# Reading a nanobody interface with UPF0102 protein Pan189_17250

The target, Pan189_17250 from Planctomycetota: MLRGLVNRVFGNRGERAAARFLKARGLRIIARQYRSQLGEVDLIADDHGTIAFVEVKARRSWDKGHPAEAVTAAKRRQLTRIAISYLKQRNWLDRPSRFDVISVTWPEGAKRPQIDYYPNAFEPTGIDGMYS

The starting binder, a nanobody (VHH): QVQLVESGGALVQPGGSLRLSCAASGFIFKFSTMRWYRQAPGKEREWVAGIDILRDKISYEDSVEGRFTISRDDARNTVYLQMNSLKPEDTAVYYCAARPYIRPAGSPERWGQGTQVTVSS

The site joins a target helix carrying T80, I84 and K88, a strand carrying S97 and F99, and loops around L93, D94 and P124. Residues are numbered sequentially along each chain, without an antibody scheme. Every structure and every shift in binding described here comes from computation, not experiment. Each step makes one change to the running best.

## 1. I28T

Binder I28, in CDR1, rests against target P124 and T125. Can a smaller, polar threonine take its place?

Prediction: The modelled interaction gets weaker, and the variant has no reliable placement. Threonine may offer this loop too little nonpolar surface.

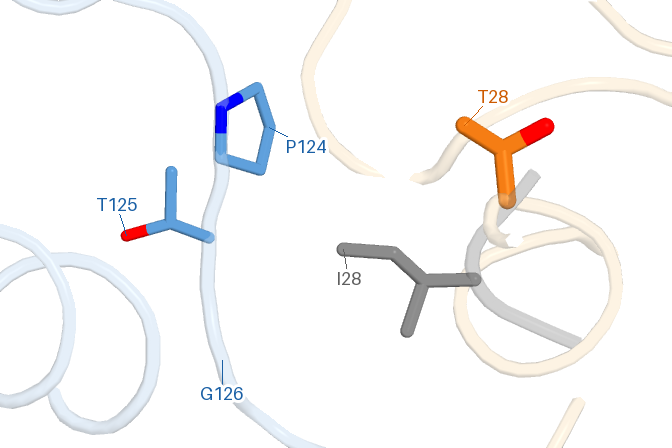
I28T near target P124, T125 and G126, with the old side chain gray, the new one orange and target residues blue. These views use one predicted model apiece and draw its polar contacts as dashes; the text follows the consensus of the predictions, so the two can differ.

## 2. D52E

In CDR2, binder D52 forms a salt bridge with target K88. What if glutamate carries the same charge one carbon farther out?

Prediction: D52E comes out behind. Its pose is uncertain, but since the charge is unchanged, the extra length is the likely cost.

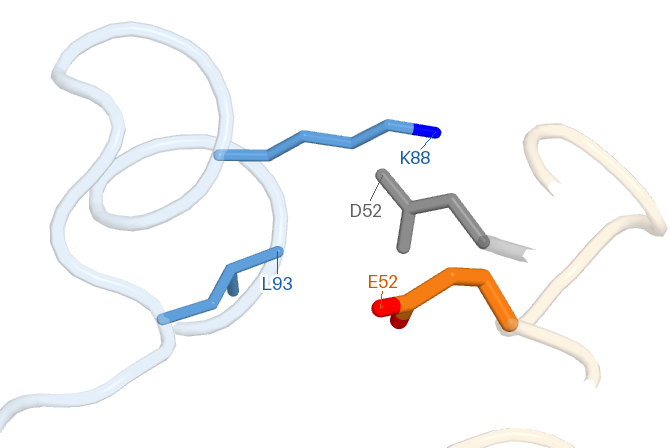
D52E beside target K88 and L93.

## 3. I102F

Binder I102, in CDR3, nestles among target I84, S97, F99 and P124. How does phenylalanine fare in this largely nonpolar spot?

Prediction: It is inferior by the score, and no dependable pose emerges. A broad, rigid ring may not fit where the branched chain does.

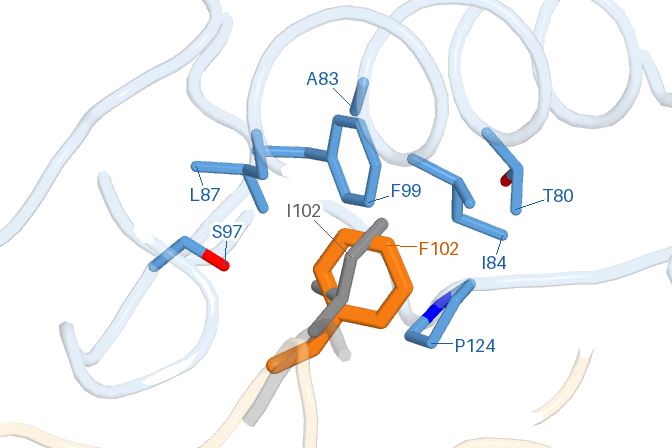
I102F among target I84, S97, F99 and P124.

## 4. I102G

What if glycine removes the side chain that binder I102 sets against those same target residues?

Prediction: The modelled interaction weakens, with no clear docking. Glycine probably leaves a gap and makes the loop more flexible.

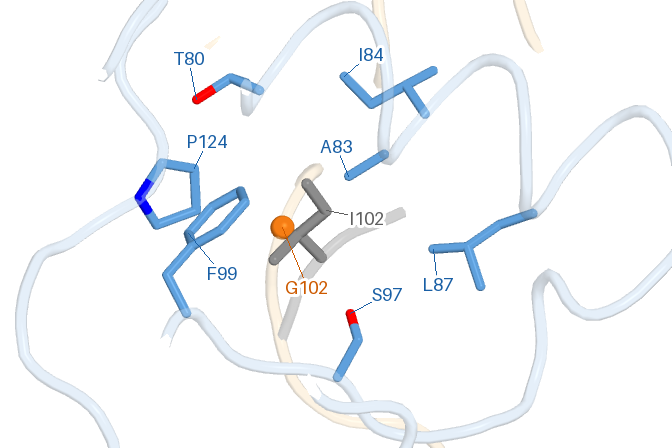
I102G superimposed near target I84, S97, F99 and P124.

## 5. Y101L

Next door, binder Y101 lies against target I84, K88 and L93. Does leucine, hydrophobic but without ring or hydroxyl, suit that surface?

Prediction: Leucine falls behind and cannot be placed with confidence. Hydrophobicity alone seems insufficient here.

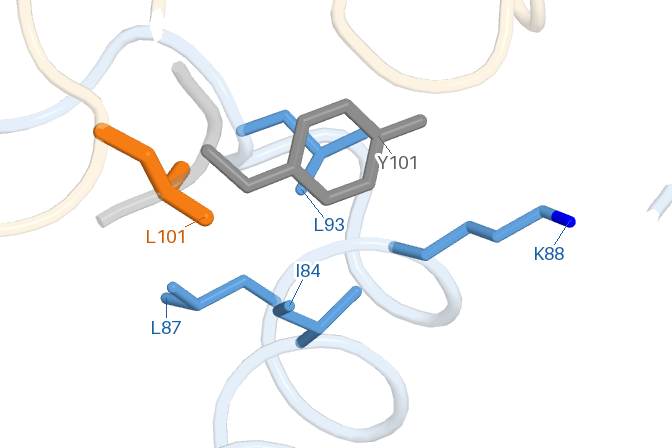
Y101L with target I84, L87, K88 and L93.

## 6. L54I

Binder L54, in CDR2, makes no consistent contact with the target. What comes of swapping it for its isomer, isoleucine?

Prediction: The modelled interaction gets stronger, and L54I is carried forward. The binder shifts, setting I54 against target I84 and K88, while binder R55 meets target L93 and forms a salt bridge with D94. Binder D52 and D56 lose their bridges to K88, and binder I28 leaves target T125. Branching nearer the backbone may favor this new seating against the helix.

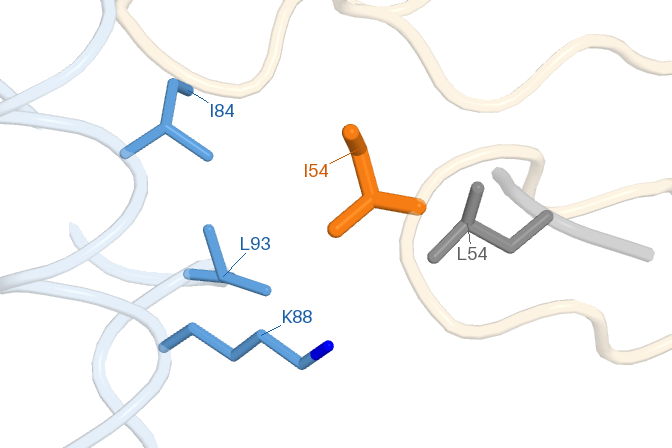
L54I superimposed near target I84, K88 and L93.

## 7. I102Y

Binder I102 now touches target T80 as well as I84, S97, F99 and P124. Is tyrosine, a ring with a polar tip, a match for them?

Prediction: The variant is far inferior by the score, and its pose is unresolved. Bulk is a plausible cause, perhaps along with the cost of burying a hydroxyl.

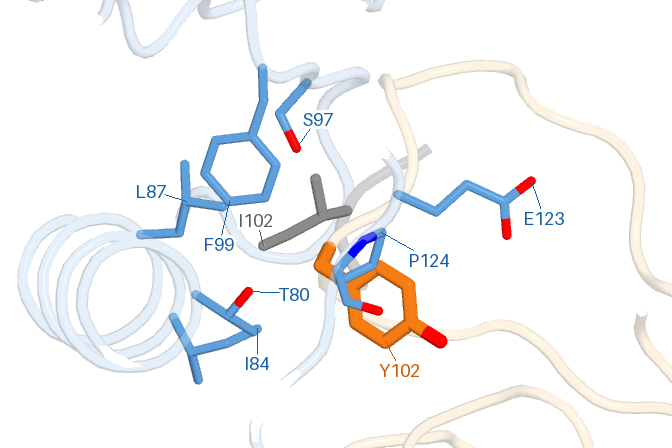
I102Y overlaid near target T80, I84, F99 and P124.

## 8. P104T

Binder P104, in CDR3, only grazes target P96, S97 and N120. What happens when it becomes threonine, which can form hydrogen bonds?

Prediction: The modelled interaction gets much weaker, with no trustworthy pose. Such light contacts do not explain the loss, though proline may hold the loop in shape.

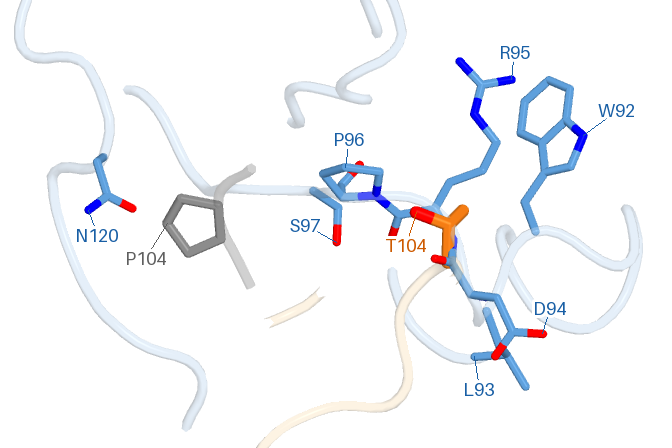
P104T overlaid near target P96, S97 and N120.

## 9. Y101R

In the running best, binder Y101 leans on target I84 and L93, near the target's acidic D94. Would positively charged arginine do better?

Prediction: Arginine comes out far behind, and its placement is uncertain. Any attraction to D94 apparently fails to make up for the ring's packing.

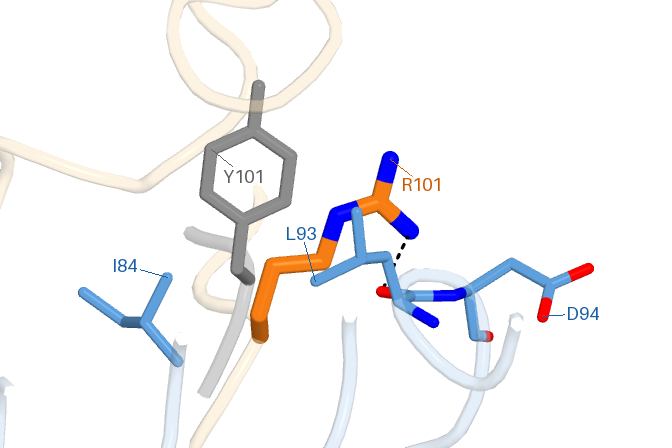
Y101R beside target I84, L93 and D94.

## 10. Y101N

Could neutral asparagine stand in for binder Y101 against target I84 and L93?

Prediction: By the score, it is far inferior, and no convincing pose appears. The short, polar side chain probably cannot cover these nonpolar residues.

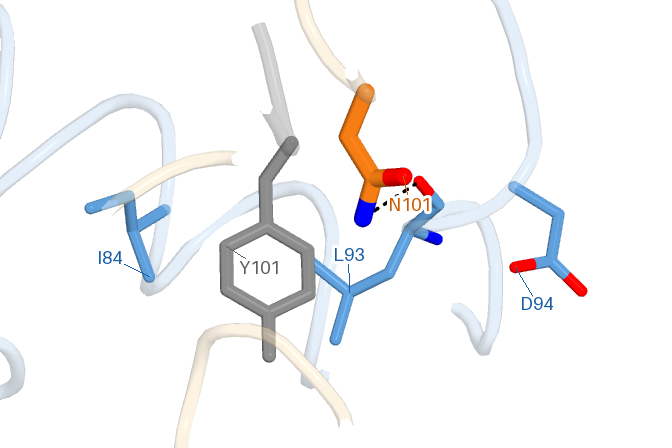
Y101N with target I84, L93 and D94.

## 11. I102A

Alanine keeps binder position 102 nonpolar but trims it to a methyl group. How does that suit target T80, I84, S97, F99 and P124, which isoleucine touches?

Prediction: The modelled interaction weakens sharply, leaving the docking in doubt. A methyl group likely fills too little of the space.

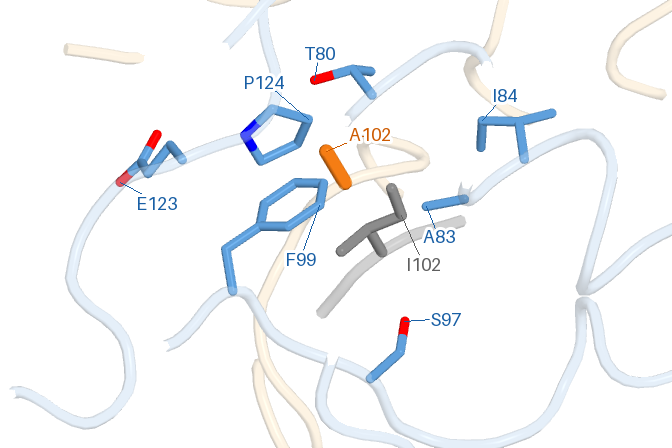
I102A superimposed near target T80, I84, F99 and P124.

## 12. K30G

Binder K30, in CDR1, lies against target I127 in the running best. What follows if glycine removes its side chain?

Prediction: K30G comes out ahead and joins L54I in the running best. The pose shifts, and G30 has no lasting target contact. The contacts do not explain the gain, although a freer backbone might help CDR1 settle.

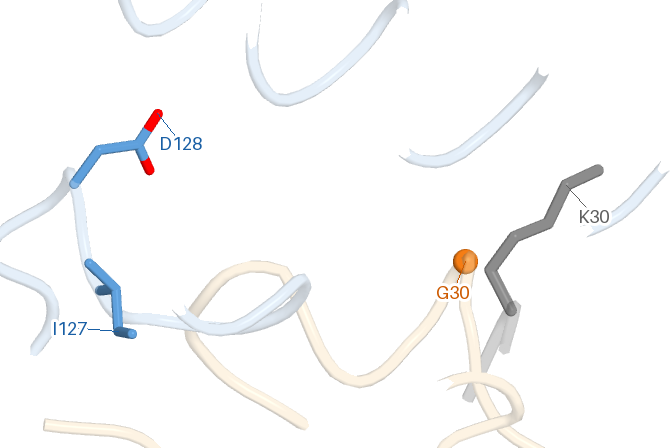
K30G beside target I127 and D128.

## 13. I102W

Binder I102 now sits among target A83, I84, S97, F99 and P124. Can they make use of tryptophan's broad surface?

Prediction: Tryptophan lands far behind, without a credible pose. Its double ring probably exceeds the room between helix and strand.

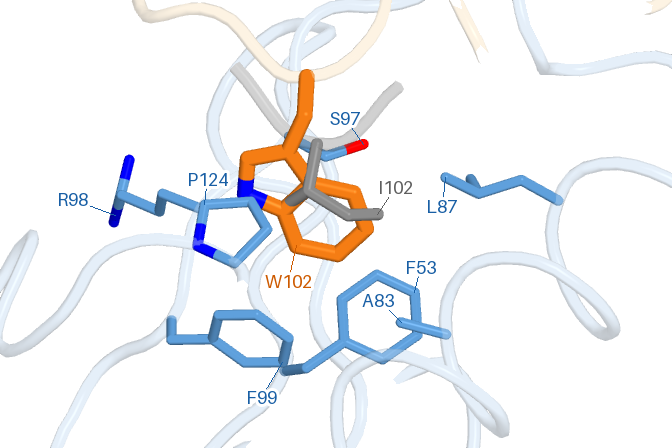
I102W among target A83, S97, F99 and P124.

## 14. I102F

With L54I/K30G in place, how does phenylalanine compare with binder I102 against those same target residues?

Prediction: It is far inferior by the score and cannot be positioned reliably. The shifted interface seems no more welcoming to a ring than it is in step 3.

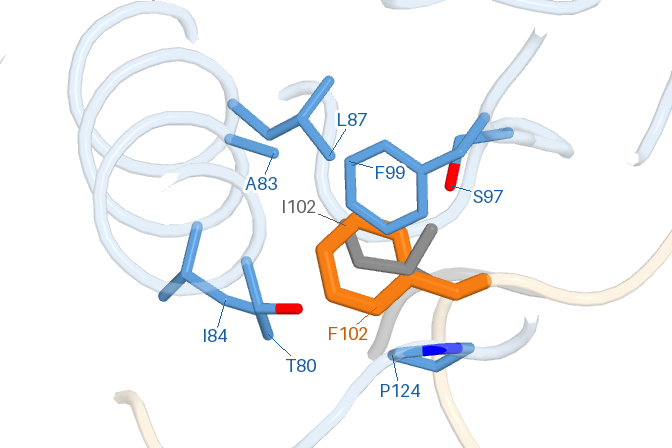
I102F with target A83, I84, F99 and P124.

## 15. I54D

Binder I54 presses against target I84 and K88, with a backbone hydrogen bond to K88. What does aspartate bring beside that lysine?

Prediction: The modelled interaction gets far weaker. D54 still touches K88 and forms a salt bridge with it, but loses I84 and the hydrogen bond. As the pose shifts, binder R55 loses its bridge to target D94, binder Y101 leaves target I84, and binder R103 loses its hydrogen bond to target L93's backbone. The new charge pair seems a poor trade for nonpolar packing that positions the neighbors.

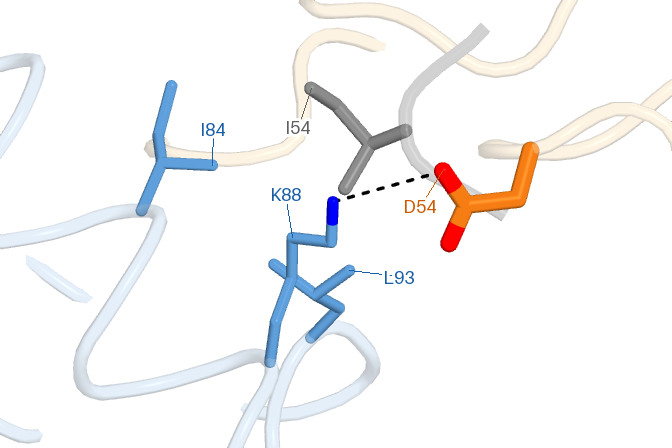
I54D beside target I84, K88 and L93.

## 16. Y101Q

Binder Y101 still covers target I84 and L93. Can glutamine, an amide with more reach than asparagine, take over?

Prediction: Y101Q comes out behind. In a shifted pose, Q101 keeps both contacts and hydrogen-bonds to the backbone of target L93, a residue binder I54 now also touches. However, binder R103 loses its hydrogen bonds to the backbone of target L93 and D94, and binder F27 leaves target T125. Tyrosine's ring may support the surrounding contacts as well as its own.

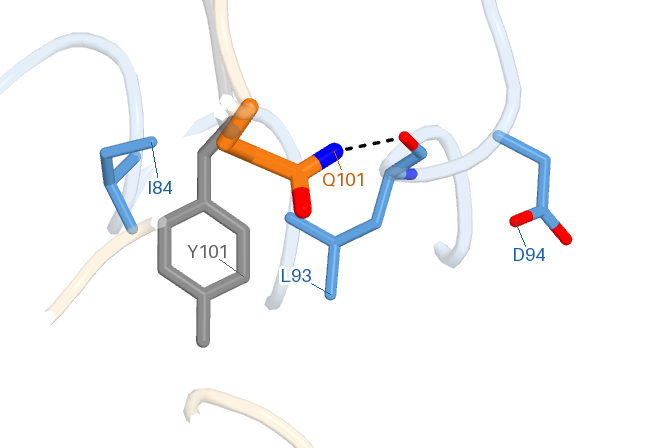
Y101Q near target I84, L93 and D94.

## 17. F31I

In CDR1, binder F31 meets target T80, I84 and T125. What happens when its ring gives way to the smaller isoleucine?

Prediction: F31I is superior by the score and is kept. The pose adjusts, and I31 retains those contacts while adding target P124 and G126. Binder F27 gains a hydrogen bond from its backbone to that of G126. The compact side chain plausibly lets CDR1 draw closer to this target loop.

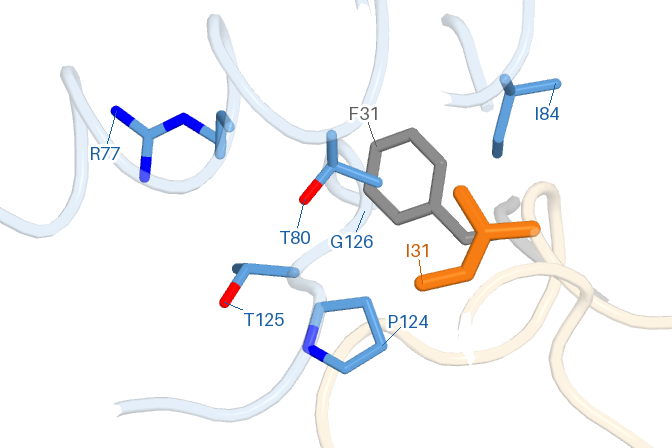
F31I among target T80, I84, P124, T125 and G126.

## 18. I102A

With CDR1 reseated, binder I102 still contacts target A83, I84, S97, F99 and P124. Is alanine enough in this setting?

Prediction: Alanine comes out far behind, with no settled pose. The added CDR1 contacts apparently cannot offset an underfilled site.

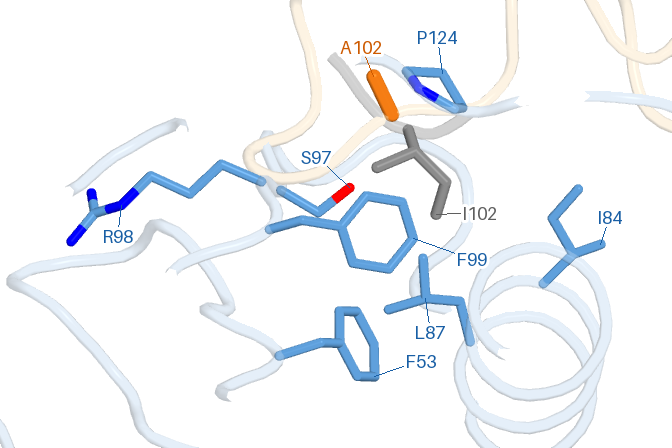
I102A overlaid near target I84, S97, F99 and P124.

## What the target asks of a binder

The overall best design is L54I/K30G/F31I. It comes out far ahead of the start in the prediction, and its interface is modelled with moderate confidence.

Its sequence: QVQLVESGGALVQPGGSLRLSCAASGFIFGISTMRWYRQAPGKEREWVAGIDIIRDKISYEDSVEGRFTISRDDARNTVYLQMNSLKPEDTAVYYCAARPYIRPAGSPERWGQGTQVTVSS

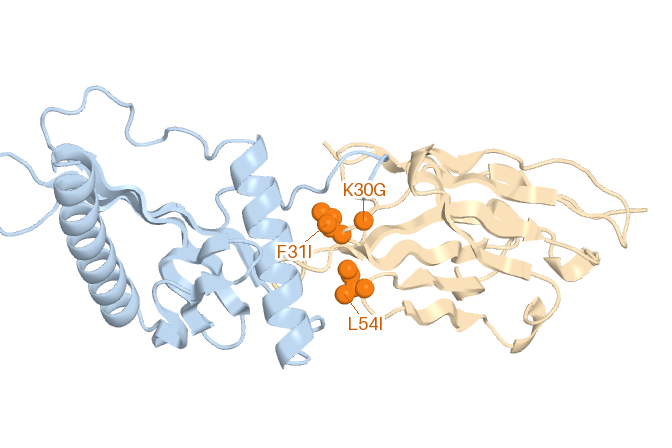
The final complex, with the target pale blue, the binder pale orange and side chains that differ from the start as orange spheres.

The predictions favor compact, branched, nonpolar side chains around target I84. Binder I102 fits between the helix, F99 and P124, binder I31 spans the helix and the P124 to G126 loop, and binder I54 lies on I84, K88 and L93. At binder position 101, tyrosine outranks every replacement tried. Proline at 104 and glycine at 30 are also preferred, perhaps for their effects on loop shape.

Polar contacts surround this modelled core. Binder R55 and R110 pair with target D94 and E123 respectively, binder R103 bonds to the target backbone at L93, D94 and S97, and binder F27 bonds to target G126. No step changes these binder residues, so their individual worth is unknown.

The predictions disfavor rings or very small residues at binder position 102, giving up the tyrosine at 101, and threonine at 28 or 104. They also disfavor lengthening the acid at 52, or trading the nonpolar packing at 54 for a salt bridge.